The target was an FCD domain-containing protein from Alphaproteobacteria.

Target sequence: MARGNRDKGENLTTQAYKQIRADILACRITPGQKLKISDLVARLGFSLGAVREALSRLTSEGLVLAEANKGYRVAPITRVELEDLTATRIMIECACLKDAIAHGDLKWESEIVSSLYELSRIGLENPSDPGGVSAAWAEAHQRFHHALVAACQSAWLMRIREMLYVQSERYRSATVPLDRSQRDLHAEHKAIADAAIARDPATAGAAMAEHLSLTTRILLDSNLVEDFEERLKRA

Starting minibinder sequence: SIHASQSEFQEIIRFLAAFNRAKESEFEKVKDYLRDLVDNASDDMVDALYIILEALLRVMDDPAKRGLLRDLIEIVREKQRER

In silico complex, binder last:
């Protein structure tokens, strides 16, 4: 279970949503996997209504697909969708980053530094779920990437950016068990942060594009995406 | 304020993906895509598209894509003027 997975002040639908979302983003529920509401109720201990409403929210976010006869499935991972998502995310992330660099102040710079430091101190892998991303790392990673773009003044670009970030986290999580020998995550994040603080949008954008592209390259160089596509054909 | 549903955001993202991957030979197809999208869009979605395209233009460096963005913005503005 993820650290701090329940808040006693939240309603049951929100708790169910957070738990199922965490499982999907960590790939504890496999891309393309059919979601049986009864299995989720039994495993998670939430009511049928809470789970159904949580799945509706996840469907609106694109992490779950609603199927005929009120069935649900975790959104699959395919080569076409991965490449399209990555290219689109790069365009939007770099646009938000360039705008943030133009408008950021010392508080913006301080949050980048603080969030980068926190991220550097947290382990990537979840010892309780080998091959999965730790919840603490995922939270710190999200904090850092948000800090970079937080000074962007377009609320609409930021909303689009957040949706792309959420969908992309599955792909990041899927790379954890793969050969990542060609990458140094801290160096990648530091290169982006240093360029952003130096107010160099061209260098920051290039560093961001390379950072985001490397995840996709690792996945496509493996057999993992082809394996997910083959499972989808047999289902 | 402007309000778009989650499904409208997904449609905007699909359009932005098409915009991003388009080669110059495909720019007319991108314009046609936007015309169809705004013809079927709520007023709020049209206004959201305008704001997003303007924000992209402010940061776009590629002269060909800047030109396309200006054309796309005009398509959205024409739709707004019909209201």

All structures and binding outcomes described here were predicted by computer, not measured.

Per the model, changing binder Ile2 to Glu probably lowered affinity for the target. In the binder's N-terminal loop, Ile2 had rested against target Trp156, whereas Glu only grazed that residue and target Arg159. A charged side chain was presumably a poor substitute for a hydrocarbon beside the indole ring. The starting design remained the running best.

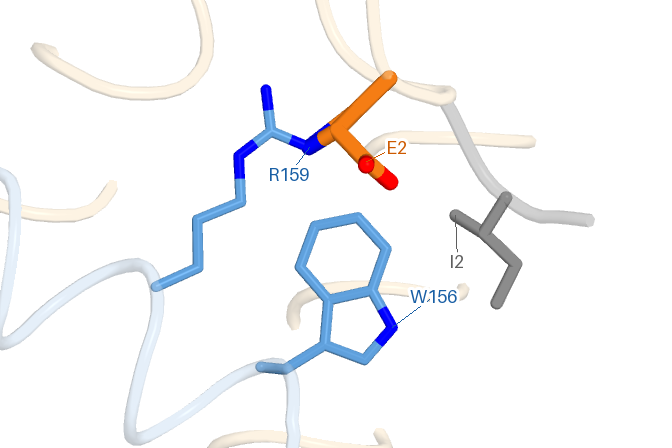
Binder Ile2 to Glu near target Trp156 and Arg159, with the old binder laid onto the new pose, the old side chain gray, the new one orange and target residues blue. Here and below, any dashes link polar atoms that lie close in one sampled model; some don't hold up in repeat predictions, and the text doesn't count them.

Changing Phe19 to Leu, in the binder's first helix, was predicted to impair binding severely. The phenyl ring had lain against target Met91, which the smaller Leu hardly reached. Binder Leu16 picked up a contact with that methionine, but binder Ala4 lost target Trp156, and binder Ile13 lost target Ile160 and Met163. Aromatic rings pair well with methionine, and this pairing may have helped seat the whole helix.

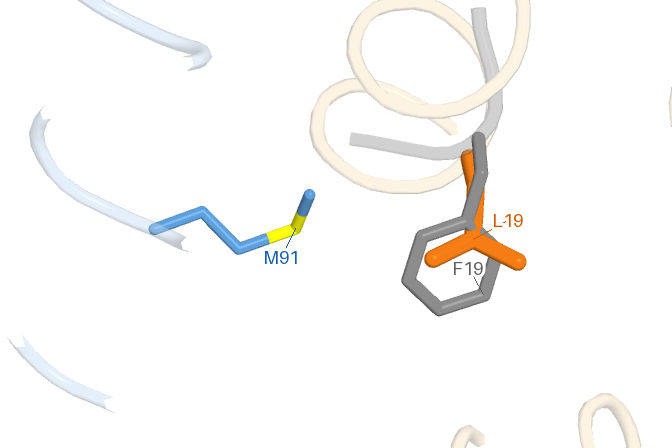
Binder Phe19 to Leu, shown with target Met91.

In the Ile13 to Met variant, the modelled interaction with the target was weakened. Both side chains reached from the binder's first helix to target Ile160, Met163 and Leu164, although binder Ala17 lost its contact with target Thr88. The unchanged partners at position 13 explained little, but flexible Met may have filled this hydrophobic patch less snugly than Ile.

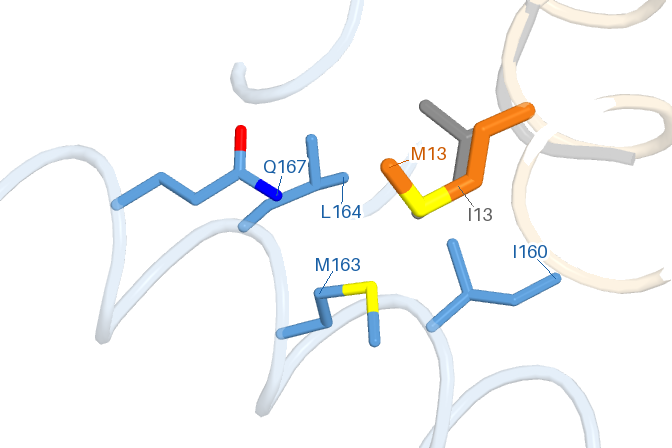
Binder Ile13 to Met beside target Ile160, Met163 and Leu164.

Next came the Ile52 to Ser variant, whose computed binding was far weaker than that of the running best. From the binder's third helix, Ile52 had nestled against target Trp156 and Ile160. Ser scarcely reached either, and binder Leu56 also lost contact with target Leu157. The small polar side chain probably left a gap in a nonpolar part of the interface.

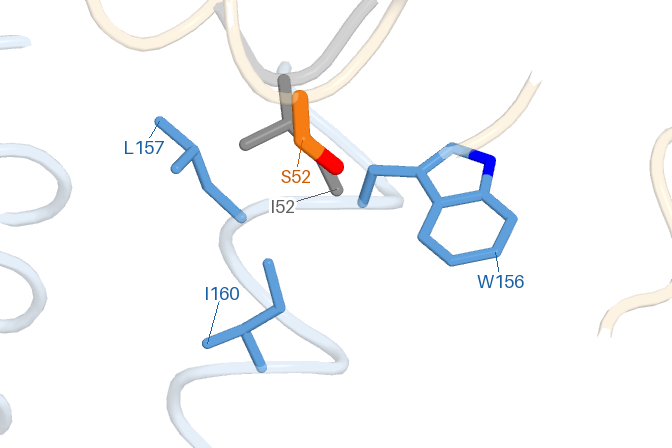
Binder Ile52 to Ser among target Trp156, Leu157 and Ile160.

Versus the running best, the Ala17 to Leu variant was predicted to be much the weaker binder. Ala17, in the binder's first helix, had touched target Thr88, and Leu kept that contact while extending to target Asp84. A bulky nonpolar group may have crowded this spot or screened the carboxylate from water, so an added contact was not necessarily a favorable one.

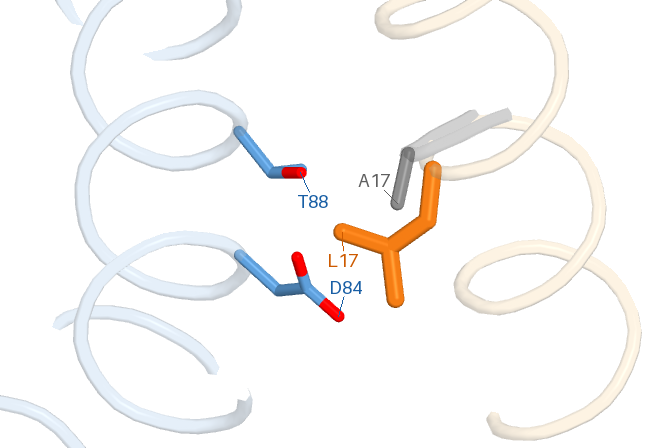
Binder Ala17 to Leu, shown with target Asp84 and Thr88.

The model flagged the Asn20 to Ile variant as probably binding far more loosely than the running best. Asn20, in the binder's first helix, had hydrogen-bonded to the backbone of target Ala87 and leaned on target Met91. Ile gave up that bond and met target Ala87, Thr88 and Met91, while binder Ala17 parted from Thr88. Its branched side chain may have been too bulky so close to the target helix.

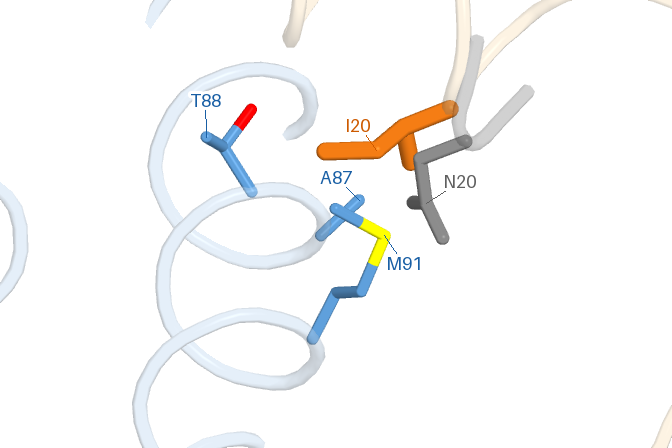
Binder Asn20 to Ile facing target Ala87, Thr88 and Met91.

According to the model, changing binder Ile12 to Gln probably lowered affinity sharply. This first-helix Ile had sat against target Ile160, which Gln only brushed. Binder Ala17 gained a contact with target Asp84, but binder Ile2 and Ala4 came away from target Trp156, and binder Ile13 from Ile160. A polar amide seemed ill suited to this hydrophobic surface and may have unsettled the packing around it.

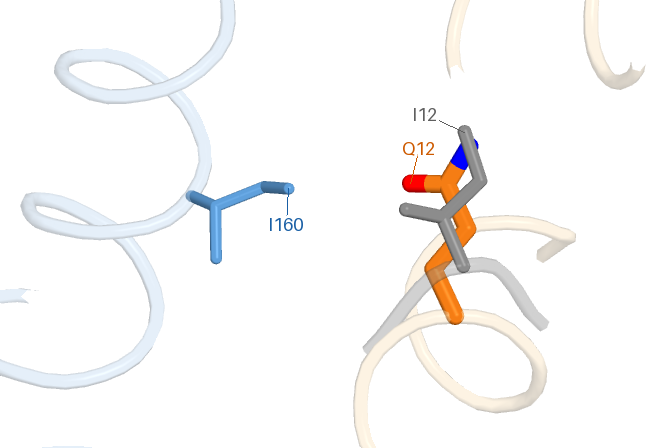
Binder Ile12 to Gln next to target Ile160.

Changing binder Asn20 to Ala was predicted to improve binding. Ala could not make the hydrogen bond to the backbone of target Ala87, but it fitted against that residue and target Met91. Binder Leu16 gained a contact with Met91 and binder Arg21 with Ala87, while binder Ala17 lost target Thr88. Since both Ala and Ile gave up the hydrogen bond, their opposite outcomes suggested that small size mattered more here, perhaps by letting the helices settle together. This variant became the running best, and Ala20 was carried forward.

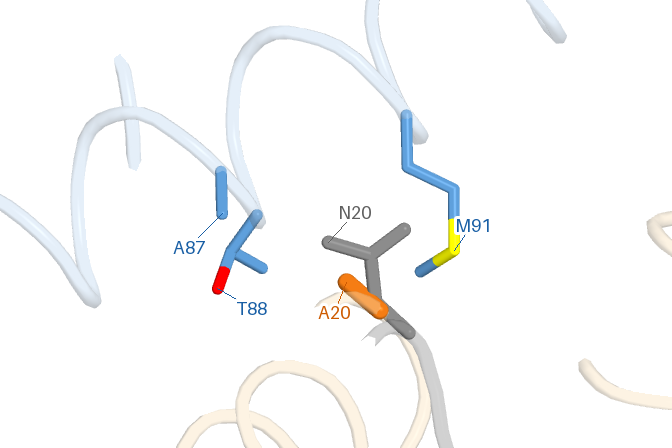
Binder Asn20 to Ala facing target Ala87, Thr88 and Met91.

In the Leu16 to Tyr variant, the predicted interaction with the target was greatly weakened. Leu16, in the binder's first helix, had bridged target Met91 and Ile160. Tyr kept only Met91, which binder Leu56 now also touched. The larger ring with its polar hydroxyl probably could not occupy the space between the two target residues as Leu had.

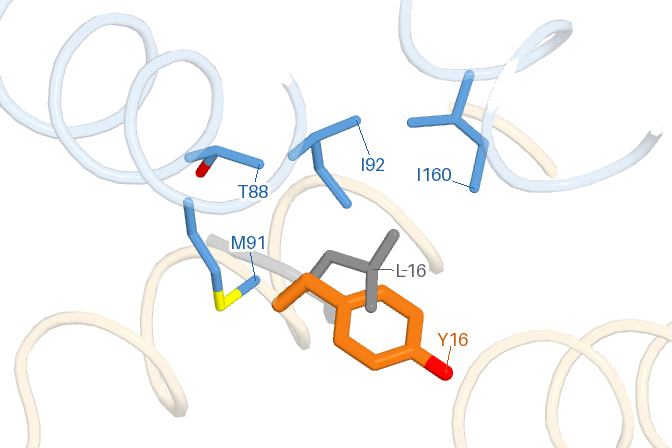
Binder Leu16 to Tyr among target Thr88, Met91, Ile92 and Ile160.

The Ile52 to Leu variant was assessed next, and its modelled binding was weaker than that of the running best. In the binder's third helix, Leu retained the contacts with target Trp156 and Ile160 and added target Leu157, so the contacts alone did not account for the decline. Taken with the Ser replacement, the result suggested that this position depended on the shape of Ile as well as its hydrophobicity.

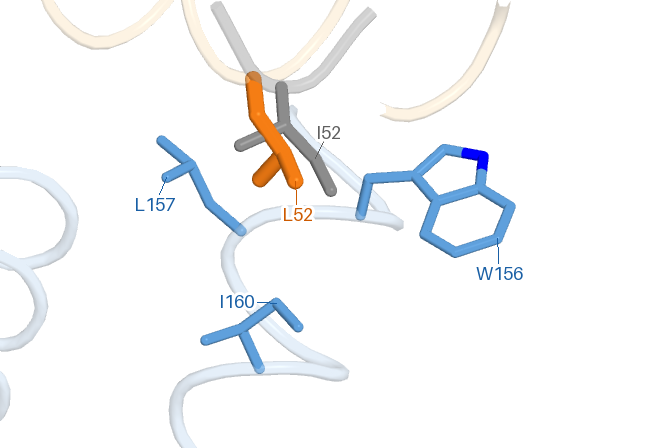
Binder Ile52 to Leu among target Trp156, Leu157 and Ile160.

Compared with the running best, the Gln6 to Tyr variant was expected to be the weaker binder. Gln6, early in the binder's first helix, had touched target Ser60 and hydrogen-bonded to its backbone. Tyr spread across target Ser60, Gly62 and Met163 without that bond, and binder Ile13 lost its contact with Met163. The ring's wider reach apparently did not make up for these losses.

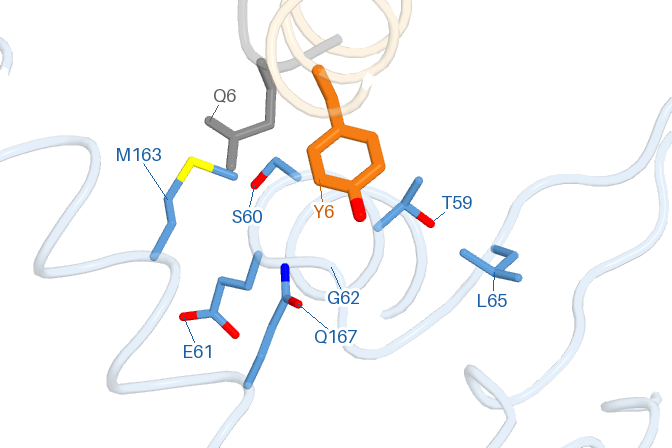
Binder Gln6 to Tyr near target Ser60, Gly62 and Met163.

The Arg21 to Phe variant was flagged in the predictions as a far looser binder than the running best. From the binder's first helix, Arg21 had formed salt bridges with target Glu83 and Asp84 and rested on target Ala87. Phe touched only Asp84, and binder Leu16 lost target Met91. The likely cost was leaving an acidic patch facing a nonpolar ring with no charge to complement it.

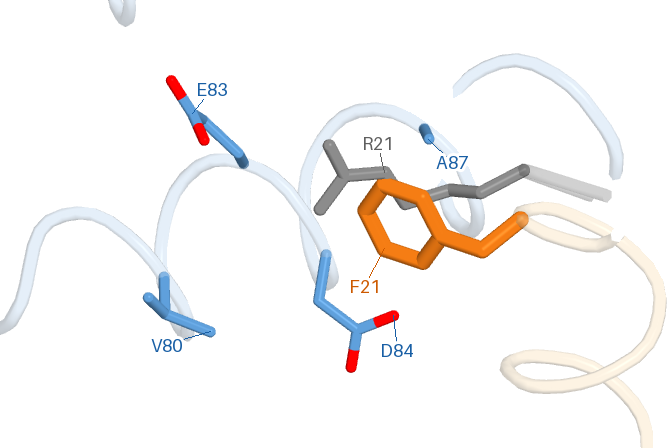
Binder Arg21 to Phe beside target Glu83, Asp84 and Ala87.

Per the model, changing binder Ala55 to Lys probably reduced affinity for the target. This third-helix Ala had sat against target Leu157, and Lys kept that contact while reaching Ser154 in a target loop. No contact was lost, so the cause was unclear, though a long charged side chain may have been costly to accommodate beside the leucine.

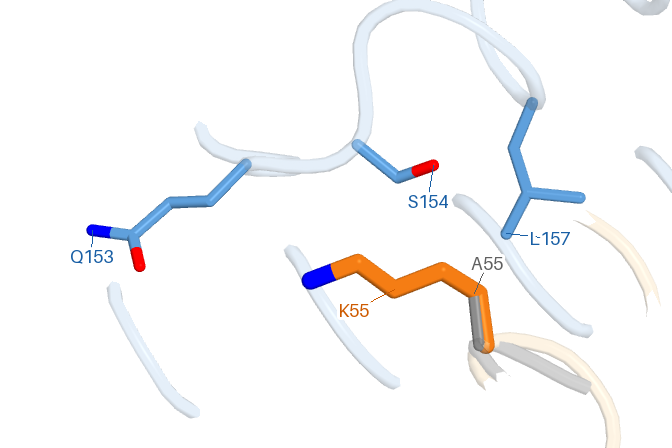
Binder Ala55 to Lys, shown with target Ser154 and Leu157.

Changing Val59 to Leu, at the end of the binder's third helix, improved computed binding. Val had contacted target Ala95 and Lys98, with a hydrogen bond from its backbone to Lys98. Leu preserved all of this and extended to target Asp99, while binder Leu56 and Met60 both gained contacts with target Met91. The longer side chain probably filled out this edge of the interface. The variant became the running best, carrying both Ala20 and Leu59 forward.

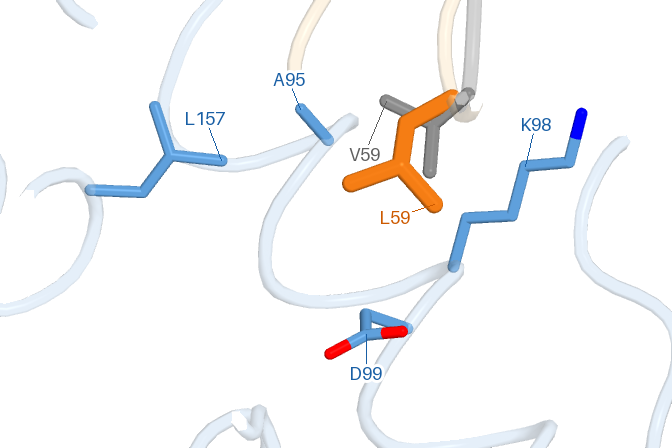
Binder Val59 to Leu near target Ala95, Lys98 and Asp99.

In the Leu56 to His variant, the predicted interaction was severely weakened. Leu56, in the binder's third helix, had spanned target Met91 and Leu157. The model could not place the His variant on the target with confidence, so its contacts were unknown. A polar imidazole was plausibly a poor match for those two nonpolar partners.

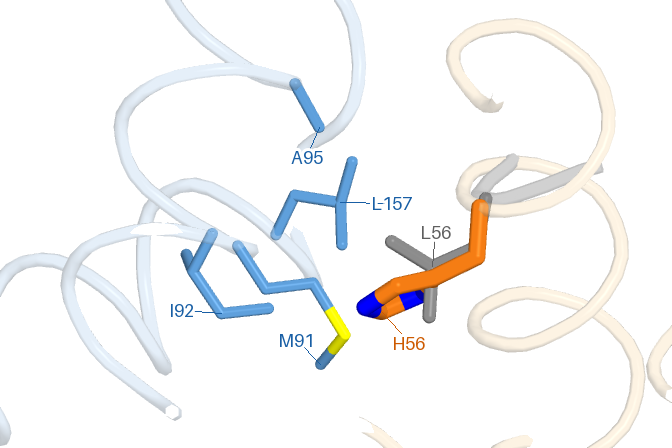
Binder Leu56 to His near target Met91 and Leu157, with the variant laid onto the earlier design's pose.

For the Ile51 to Pro variant, computed binding was about on par with that of the running best. Both side chains met target Trp156 from the binder's third helix. Binder Gln6 gained a hydrogen bond to target Arg159, and binder Gln6 and Gln10 reached target Met163, while binder Leu16 lost target Ile160. Proline often disrupts helices, but here gains and losses may have balanced. The replacement was not carried forward.

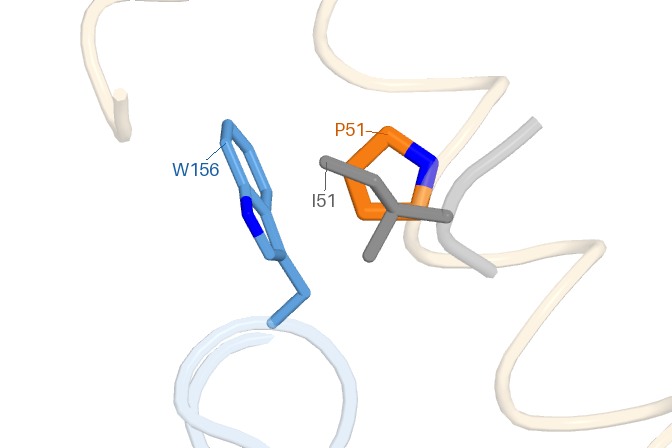
Binder Ile51 to Pro next to target Trp156.

The best design overall combined Asn20 to Ala with Val59 to Leu. It was predicted to bind far better than the starting design, and its interface was modelled with confidence.

Final sequence: SIHASQSEFQEIIRFLAAFARAKESEFEKVKDYLRDLVDNASDDMVDALYIILEALLRLMDDPAKRGLLRDLIEIVREKQRER

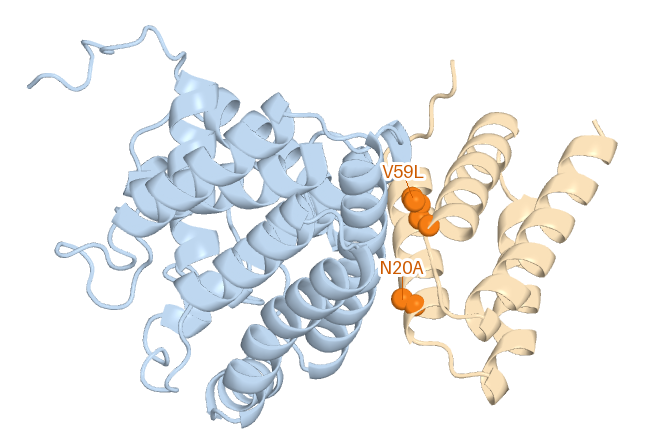
The whole final complex, with the target pale blue, the binder pale orange and the side chains that differ from the start as orange spheres.

Overall, the predictions favored a binder that covered target Met91, Trp156, Leu157, Ile160 and Met163 with closely fitting nonpolar side chains. On the binder these included Ile2 in the N-terminal loop, Phe9, Ile13, Leu16 and the aromatic Phe19 in the first helix, and Ile52 and Leu56 in the third, although Phe9 was never varied. Ile was also preferred to Gln at binder position 12. Small Ala did best at binder positions 17, 20 and 55, whereas position 59 had room for Leu.

Around this core, the predictions favored keeping binder Arg21 by target Asp84 and binder Gln6 by the backbone of target Ser60. Binder Asp61 also paired with target Lys98, though its contribution was untested. They argued against polar or charged replacements on the hydrophobic face, bulk at the Ala positions, and aromatic rings in place of side chains that made salt bridges or hydrogen bonds. Even nonpolar replacements at binder positions 13, 19 and 52 lowered predicted affinity, suggesting that shape mattered to this target along with hydrophobicity.